User: The target is a DUF1428 domain-containing protein from Rhodobacterales: MSYFQIAIIPVPTAQKEAYLRVSTGMAPFFKEFGALQVFEGWGAFVPPGEVTSLPMAVQLGPDETVVTSFIEWPDMASAEACMTAMETDERIAALGDMPFDGKRMIFGTFETLLKA

The starting nanobody, numbered sequentially along its chain: EVQLVESGGGVVQPGRSLRLSCAASGFKINLIEMHWVRQAPGKGLEWIGNIFNSESIEYNPSLKSLVTISRDDSTNTLYLQMNSLRAEDTAIYYCARGPFFFFSGYYGSDDFLSWGKGTLVTVSS

The two are predicted to dock like this:
């Protein structure tokens, strides 16, 4: 049984290339720790909503794009080991600043119920 | 092991400026939301501000015009620049680390995981 993490991130629209550079540098690190899949998505059609929405959830600004990050793990221990190792990893630190406001990022970890 | 060591405190005259340093070890400062907090004699903790990156710096509104937070990733050091110091700025100044942001929801709502020992700033004529 696998697990996956989803993050929803408000990224400045002008920072799309910076976001891709950082996520490209991070993806091999996730794979090294056993990530089964890594997807990074740049908002294409993200409705503003009336009651709730992805933009509302991250307090999206006028010049920002909603980004999603998806990482599938074989187990929770692998995910935890990866995130702990990131805190001290020189390769990850060398990627520089994350091109977004970390305080507005939201995320969760889910048990896989169905994979088709 | 995570360690945070503040320095740069001391006695300073009113109206002068002072820069405090926080040397971090056991983690990379550019991946963590870092905070400055102070405690005046006989008072509770007062949040000064935080930094996640150059575009994510937040200040206590009451202190915003007096302080600047910055960091040097190559030396893993956090800084607090304080200007136009007043007697009421006399306090022990602490740096603190928040959770690694990928795990902030995983570890709950605790604001700070580690604290330094503090550095005393005394503003006195």
């Amino acid at each position: 049984m696998s697990y996956f993490q989803i993050a929803i991130i408000p990224v400045p629209t002008a920072q799309k290339e910076a976001y891709l550079r950082v996520s490209t540098g991070m993806a091999p690190f996730f794979k090294e720790f056993g990530a089964l899949q890594v997807f990074e998505g740049w908002g294409a059609f993200v409705p503003p909503g009336e009651v709730t929405s992805l933009p509302m959830a991250v307090q999206l600004g006028p010049d920002e794009t909603v980004v999603t990050s998806f990482i599938e793990w074989p187990d929770m221990a692998s995910a935890e080991a990866c995130m702990t190792a990131m805190e001290t990893d020189e390769r990850i630190a060398a990627l520089g600043d994350m091109p977004f406001d970390g305080k507005r990022m939201i995320f969760g970890t889910f048990e896989t119920l169905l994979k088709a | 092991e995570v360690q945070l060591v503040e320095s740069g405190g001391g006695v300073v005259q009113p109206g002068r400026s002072l820069r405090l340093s926080c040397a971090a070890s056991g983690f990379k400062i550019n991946l963590i939301e870092m905070h400055w907090v102070r405690q005046a004699p006989g008072k509770g903790l007062e949040w000064i501000g935080n930094i996640f990156n150059s575009e994510s710096i937040e200040y206590n509104p009451s202190l915003k015009s007096l302080v600047t937070i910055s960091r040097d990733d190559s030396t893993n050091t956090l800084y607090l620049q304080m200007n136009s110091l007043r007697a009421e700025d006399t306090a022990i100044y602490y740096c603190a680390r928040g959770p690694f942001f990928f795990f902030s929801g995983y570890y709950g709502s605790d604001d700070f995981l580690s604290w330094g020992k503090g550095t005393l700033v005394t503003v006195s004529s």

Every structure and binding outcome here is computed, not measured.

Binder Phe101, in CDR3, rests against target Met98, Phe100 and Met105. What does phenylalanine 101 to tyrosine do to predicted affinity?

Expert: It leaves it about the same, so the starting design remains the current lead. Tyr101 only grazes target Met105, suggesting that the original ring's packing is dispensable.

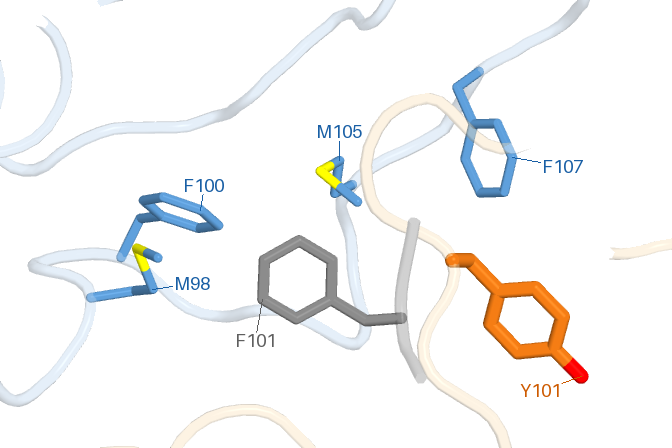
Phenylalanine 101 to tyrosine, with the old side chain gray, the new one orange, and target Met98, Phe100 and Met105 blue. Each close-up shows one of several predicted models, with close polar atoms joined by dashes; only those that persist from model to model count as bonds in the text.

User: Binder Ser54, in CDR2, hydrogen-bonds through its backbone to target Asp97. True or false: serine 54 to isoleucine weakens predicted binding.

Expert: False; it is predicted to bind about as well, and the lead stays. Ile54 keeps the bond, probably because it needs no particular side chain.

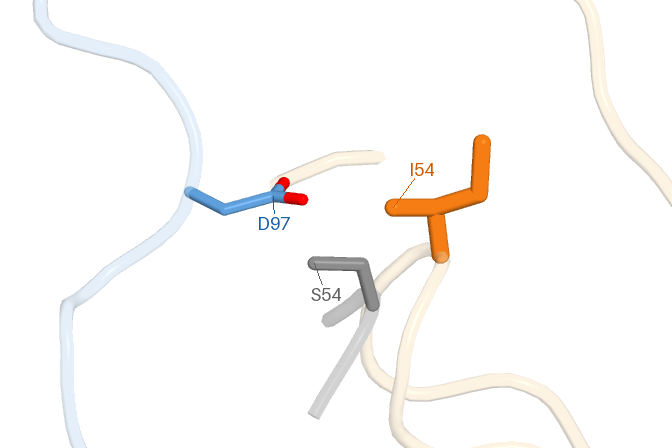
Serine 54 to isoleucine, beside target Asp97.

User: The next mutant combines asparagine 53 to methionine, serine 56 to asparagine, phenylalanine 100 to arginine and phenylalanine 103 to tyrosine. In CDR2, Asn53 hydrogen-bonds to the backbone of target Met98 and Phe100, while Ser56 skims the surface. In CDR3, Phe100 touches target Met86 and Glu87, and Phe103 target Glu80 and Met83. Is this favorable?

Expert: No, the prediction is unfavorable, and the lead stays. No reliable pose emerges. Losing Asn53's hydrogen bonds or binder Phe100's packing could be responsible, but neither is isolated.

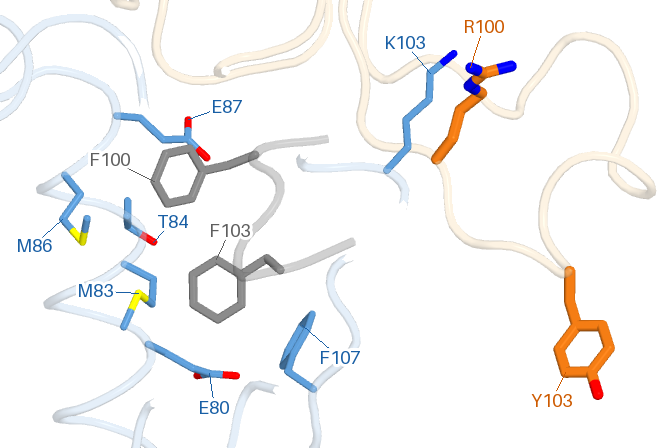
Phenylalanine 103 to tyrosine and phenylalanine 100 to arginine, laid onto the earlier pose near target Met83, Met86 and Glu87.

User: Binder Glu58, in CDR2, forms a salt bridge with target Lys103. Would glutamate 58 to arginine, with phenylalanine 103 to histidine beside target Met83, alter binding?

Expert: No, modelled binding is essentially unchanged, so neither is kept. Arg58 pairs with target Asp101, and His103 still touches target Met83. The target's neighboring opposite charges may let one bridge replace another.

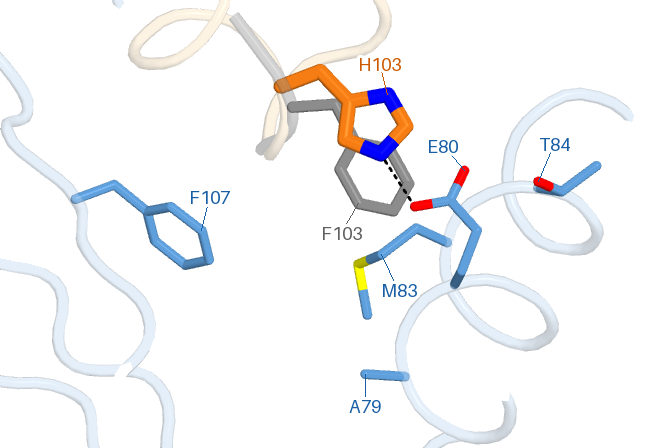
Phenylalanine 103 to histidine, near target Glu80 and Met83.

User: Binder Ser56 only brushes target Phe100, Asp101 and Gly102. By your best estimate, does serine 56 to tyrosine strengthen, weaken or preserve binding?

Expert: It strengthens predicted binding, and this mutant becomes the current lead. Tyr56 lies against target Phe100 and Asp101, and binder Phe103 gains contact with target Phe107. The larger side chain probably covers surface that serine hardly reaches.

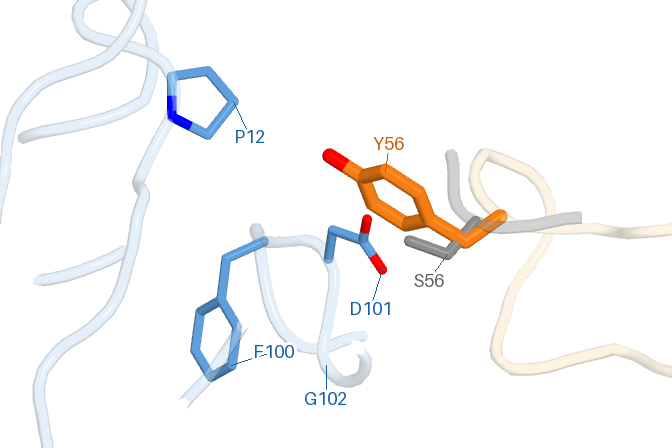
Serine 56 to tyrosine, near target Pro12, Phe100 and Asp101.

User: Binder Tyr56 now covers that loop, and CDR3's Tyr106 touches target Phe107. What do tyrosine 56 to asparagine and tyrosine 106 to leucine do to affinity?

Expert: They reduce predicted affinity and are dropped. Asn56 keeps contact with target Asp101 but loses target Phe100, while Leu106 still meets target Phe107. Losing either aromatic ring might explain it.

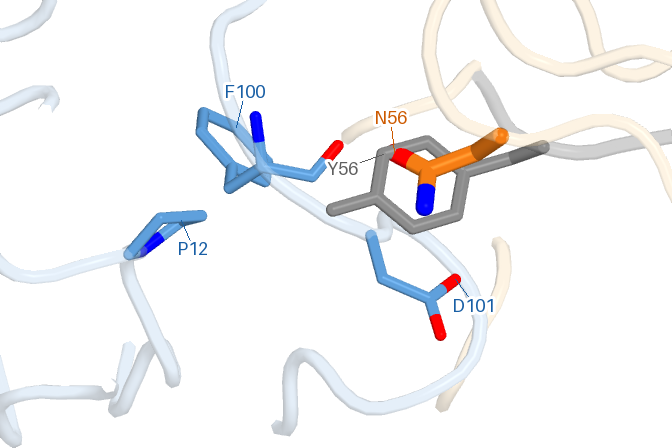
Tyrosine 56 to asparagine, near target Phe100 and Asp101.

User: CDR1's Lys28 forms a salt bridge with target Glu90 and a backbone hydrogen bond with target Glu87. CDR2's Phe52 touches target Met98 and Gly102. True or false: lysine 28 to tyrosine with phenylalanine 52 to arginine weakens binding.

Expert: False; this mutant is predicted to bind better and becomes the current lead. Tyr28 spreads over target Thr88, Asp89, Glu90 and Ala93. Arg52 forms a salt bridge with target Asp101, despite the like charge of target Lys103 nearby. The ring's packing, the new bridge or both may account for the gain.

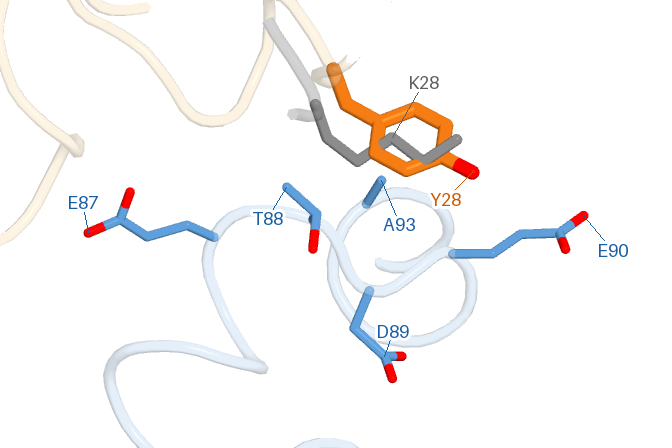
Lysine 28 to tyrosine, near target Thr88, Asp89, Glu90 and Ala93.

User: Consider leucine 31 to valine, glutamate 33 to glutamine, phenylalanine 102 to valine and tyrosine 106 to phenylalanine. In CDR1, Leu31 touches target Ile92 and Ala93, and Glu33 grazes target Lys103. In CDR3, Phe102 nestles among target Met26, Met86, Met98, Phe100 and Met105, and Tyr106 hydrogen-bonds to target Phe107's backbone. Is this favorable?

Expert: No, predicted binding is far worse, so the lead stays. Val102 retains only target Met105, Val31 shifts to target Glu87, Gln33 makes no lasting contact, and Phe106 loses the hydrogen bond. Valine may be too short for the methionine-rich patch, though any of these mutations could contribute.

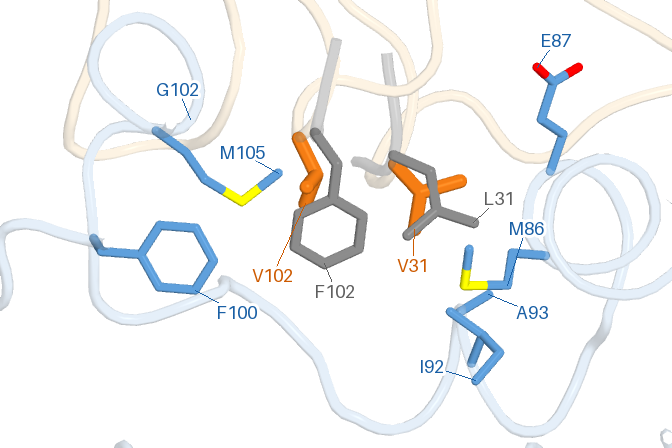
Phenylalanine 102 to valine and leucine 31 to valine, near target Met86, Glu87, Ile92 and Met105.

User: CDR1's Phe27 has no stable target contact, while binder Tyr106 both touches and hydrogen-bonds to target Phe107. Would phenylalanine 27 to valine with tyrosine 106 to isoleucine alter binding?

Expert: Yes, it is expected to bind more weakly, and neither is kept. Ile106 loses hold of the target, and binder Glu58 and Ser104 lose their bonds to target Lys103. Tyr106 may steady CDR3, although Val27, still out of contact, could affect CDR1's shape.

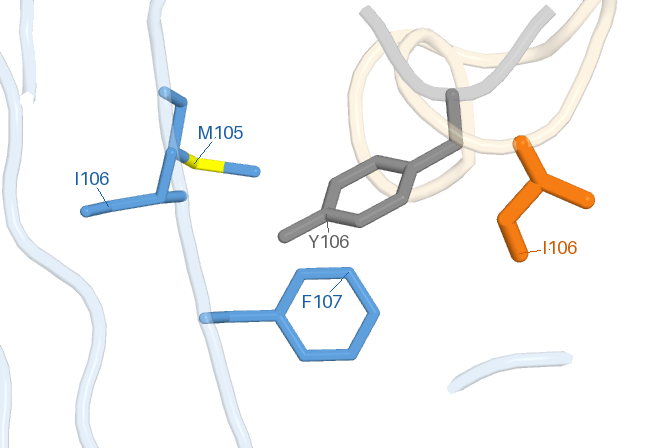
Tyrosine 106 to isoleucine, near target Met105, Ile106 and Phe107.

User: Take asparagine 50 to tyrosine, arginine 97 to asparagine, phenylalanine 102 to histidine and phenylalanine 103 to asparagine. CDR2's Asn50 skims target Lys103. In CDR3, Arg97 pairs with target Glu87, Phe102 occupies the methionine patch, and Phe103 touches target Met83 and Phe107. Is binding strengthened, weakened or preserved?

Expert: Greatly weakened, by this prediction, so the lead holds. There is no dependable pose to inspect. Removing a salt bridge while placing polar groups against a greasy surface is a plausible cause.

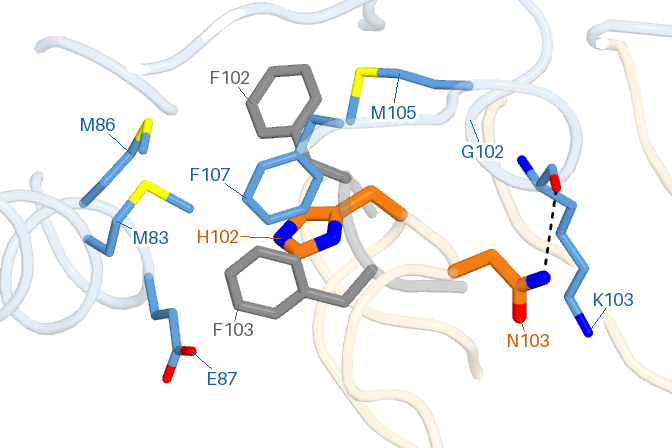
Phenylalanine 102 to histidine and phenylalanine 103 to asparagine, near target Met83, Met86 and Phe107.

User: What happens to affinity with phenylalanine 27 to methionine, arginine 52 to threonine, phenylalanine 102 to glutamate and phenylalanine 103 to isoleucine? Binder Phe27 is out of contact, Arg52 pairs with target Asp101, and binder Phe102 and Phe103 cover hydrophobic surface.

Expert: Predicted affinity falls sharply, and the lead stays. The mutant cannot be placed with confidence. Burying glutamate among methionines is probably costly, as losing Arg52's bridge may be, but their effects cannot be separated.

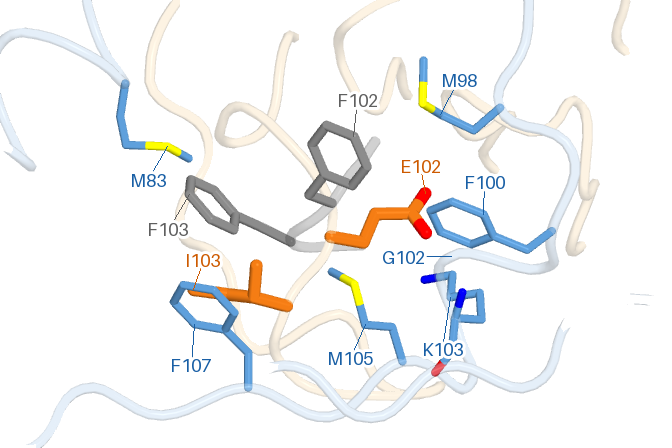
Phenylalanine 102 to glutamate and phenylalanine 103 to isoleucine, near target Met83, Met98 and Met105.

User: Now take isoleucine 29 to valine, phenylalanine 101 to valine, phenylalanine 102 to leucine and aspartate 111 to glutamate. Binder Phe101 touches target Met98, Phe100 and Gly102, and binder Phe102 sits in the methionine patch. CDR1's Ile29 and CDR3's Asp111 lack stable target contacts. True or false: this mutant binds less well.

Expert: False; it is predicted to bind better and becomes the current lead. Leu102 rests on target Met98 and Phe100, Val101 just brushes target Gly102 and Lys103, and binder Val29 and Glu111 stay out of contact. Leucine preserves hydrophobic character, but the contacts do not explain the gain.

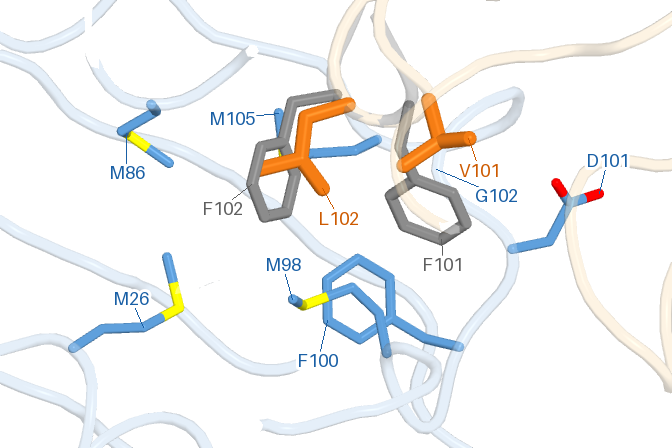
Phenylalanine 102 to leucine and phenylalanine 101 to valine, near target Met98, Phe100 and Met105.

User: Is combining glycine 26 to leucine, asparagine 30 to arginine, arginine 52 to glutamine and glycine 105 to aspartate favorable? In CDR1, Gly26 has no lasting contact and Asn30 hydrogen-bonds to target Ala93's backbone. Binder Arg52 pairs with target Asp101, and CDR3's Gly105 skims target Gly102 and Lys103.

Expert: No, it is computed to be unfavorable and is dropped. Arg30 gains a salt bridge with target Asp97, but binder Ser54 loses its hydrogen bonds there. Gln52 replaces its predecessor's bridge with hydrogen bonds, while Leu26 and Asp105 hardly reach the target. The new polar contacts may not repay those lost.

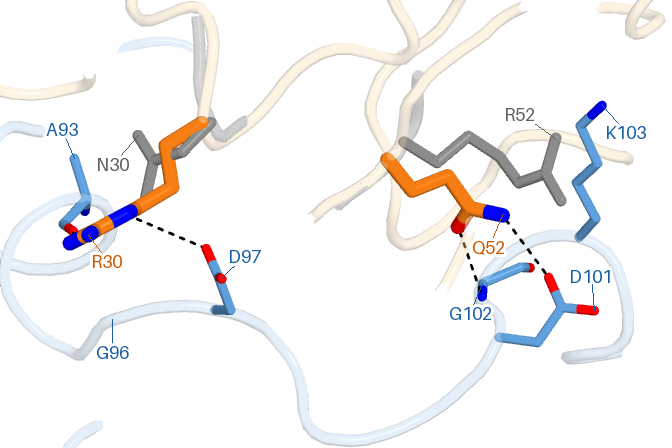
Asparagine 30 to arginine and arginine 52 to glutamine, near target Ala93, Asp97 and Asp101.

User: CDR2's Glu55 has no persistent target contact. Would glutamate 55 to lysine alter binding?

Expert: No, predicted binding is essentially the same, and the lead stays. Lys55 merely grazes target Gln15, probably too peripheral for its charge to matter.

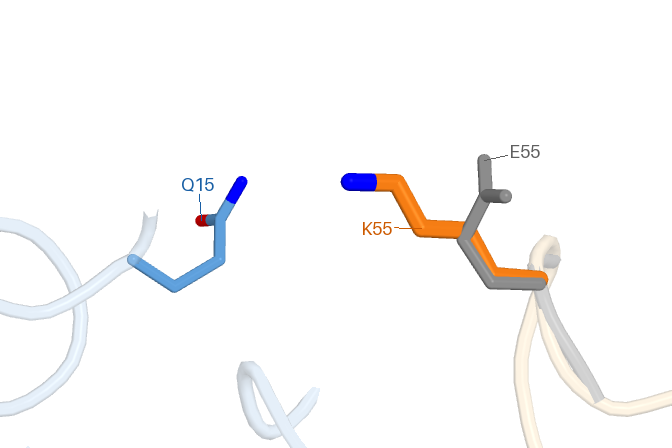
Glutamate 55 to lysine, near target Gln15.

User: Binder Tyr56 still lies against target Phe100 and Asp101. Does tyrosine 56 to asparagine alone strengthen, weaken or preserve binding?

Expert: It preserves it, by this prediction, and the lead keeps tyrosine. Asn56 retains contact with target Asp101, which may suffice. This points toward Leu106 as the cause of the earlier double mutant's decline, although the lead has changed since.

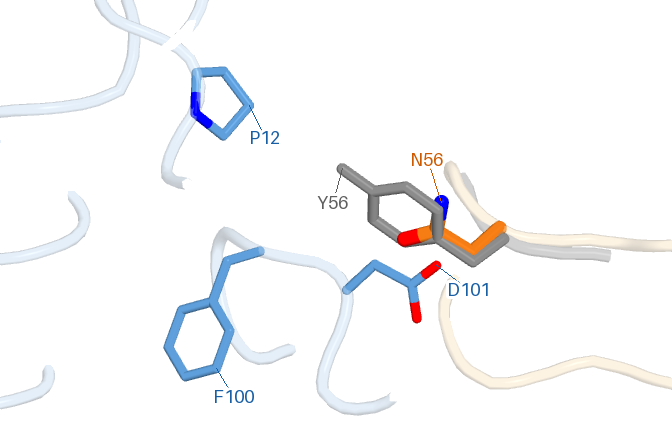
Tyrosine 56 to asparagine, beside target Pro12, Phe100 and Asp101.

User: Which design is best overall, and what does this target want?

Expert: The best is the current lead: EVQLVESGGGVVQPGRSLRLSCAASGFYVNLIEMHWVRQAPGKGLEWIGNIRNSEYIEYNPSLKSLVTISRDDSTNTLYLQMNSLRAEDTAIYYCARGPFVLFSGYYGSDEFLSWGKGTLVTVSS

It carries forward Tyr28, Val29, Arg52, Tyr56, Val101, Leu102 and Glu111. Its predicted binding is far better than the starting design's, with moderate confidence in the interface.

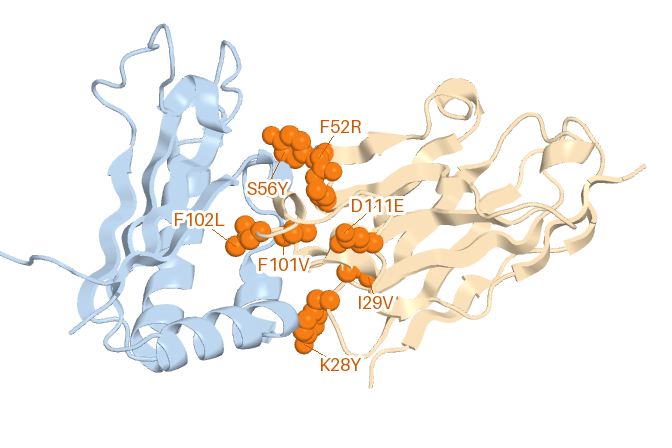
The final complex, with the target pale blue, the binder pale orange and the mutated side chains as orange spheres.

The predictions favor hydrophobic CDR3 side chains against the target's methionine-rich surface: binder Phe100 on target Met86, Leu102 on target Met98 and Phe100, and Phe103 and Tyr106 on target Phe107. Binder position 101 needs no ring. In CDR1, they favor Tyr28 and Leu31 lying along the target stretch from Thr88 to Ala93.

Around this, they favor matched charges, with binder Arg52, Glu58, framework Arg71 and Arg97 facing target Asp101, Lys103, Asp97 and Glu87, respectively. Binder Asn30 and Asn53 hydrogen-bond to the target's backbone, and position 56 suits a side chain long enough to reach target Asp101.

They disfavor polar, charged or short side chains at binder position 102 and aliphatic replacements for Tyr106, although both cautions come from mutants carrying more than one mutation.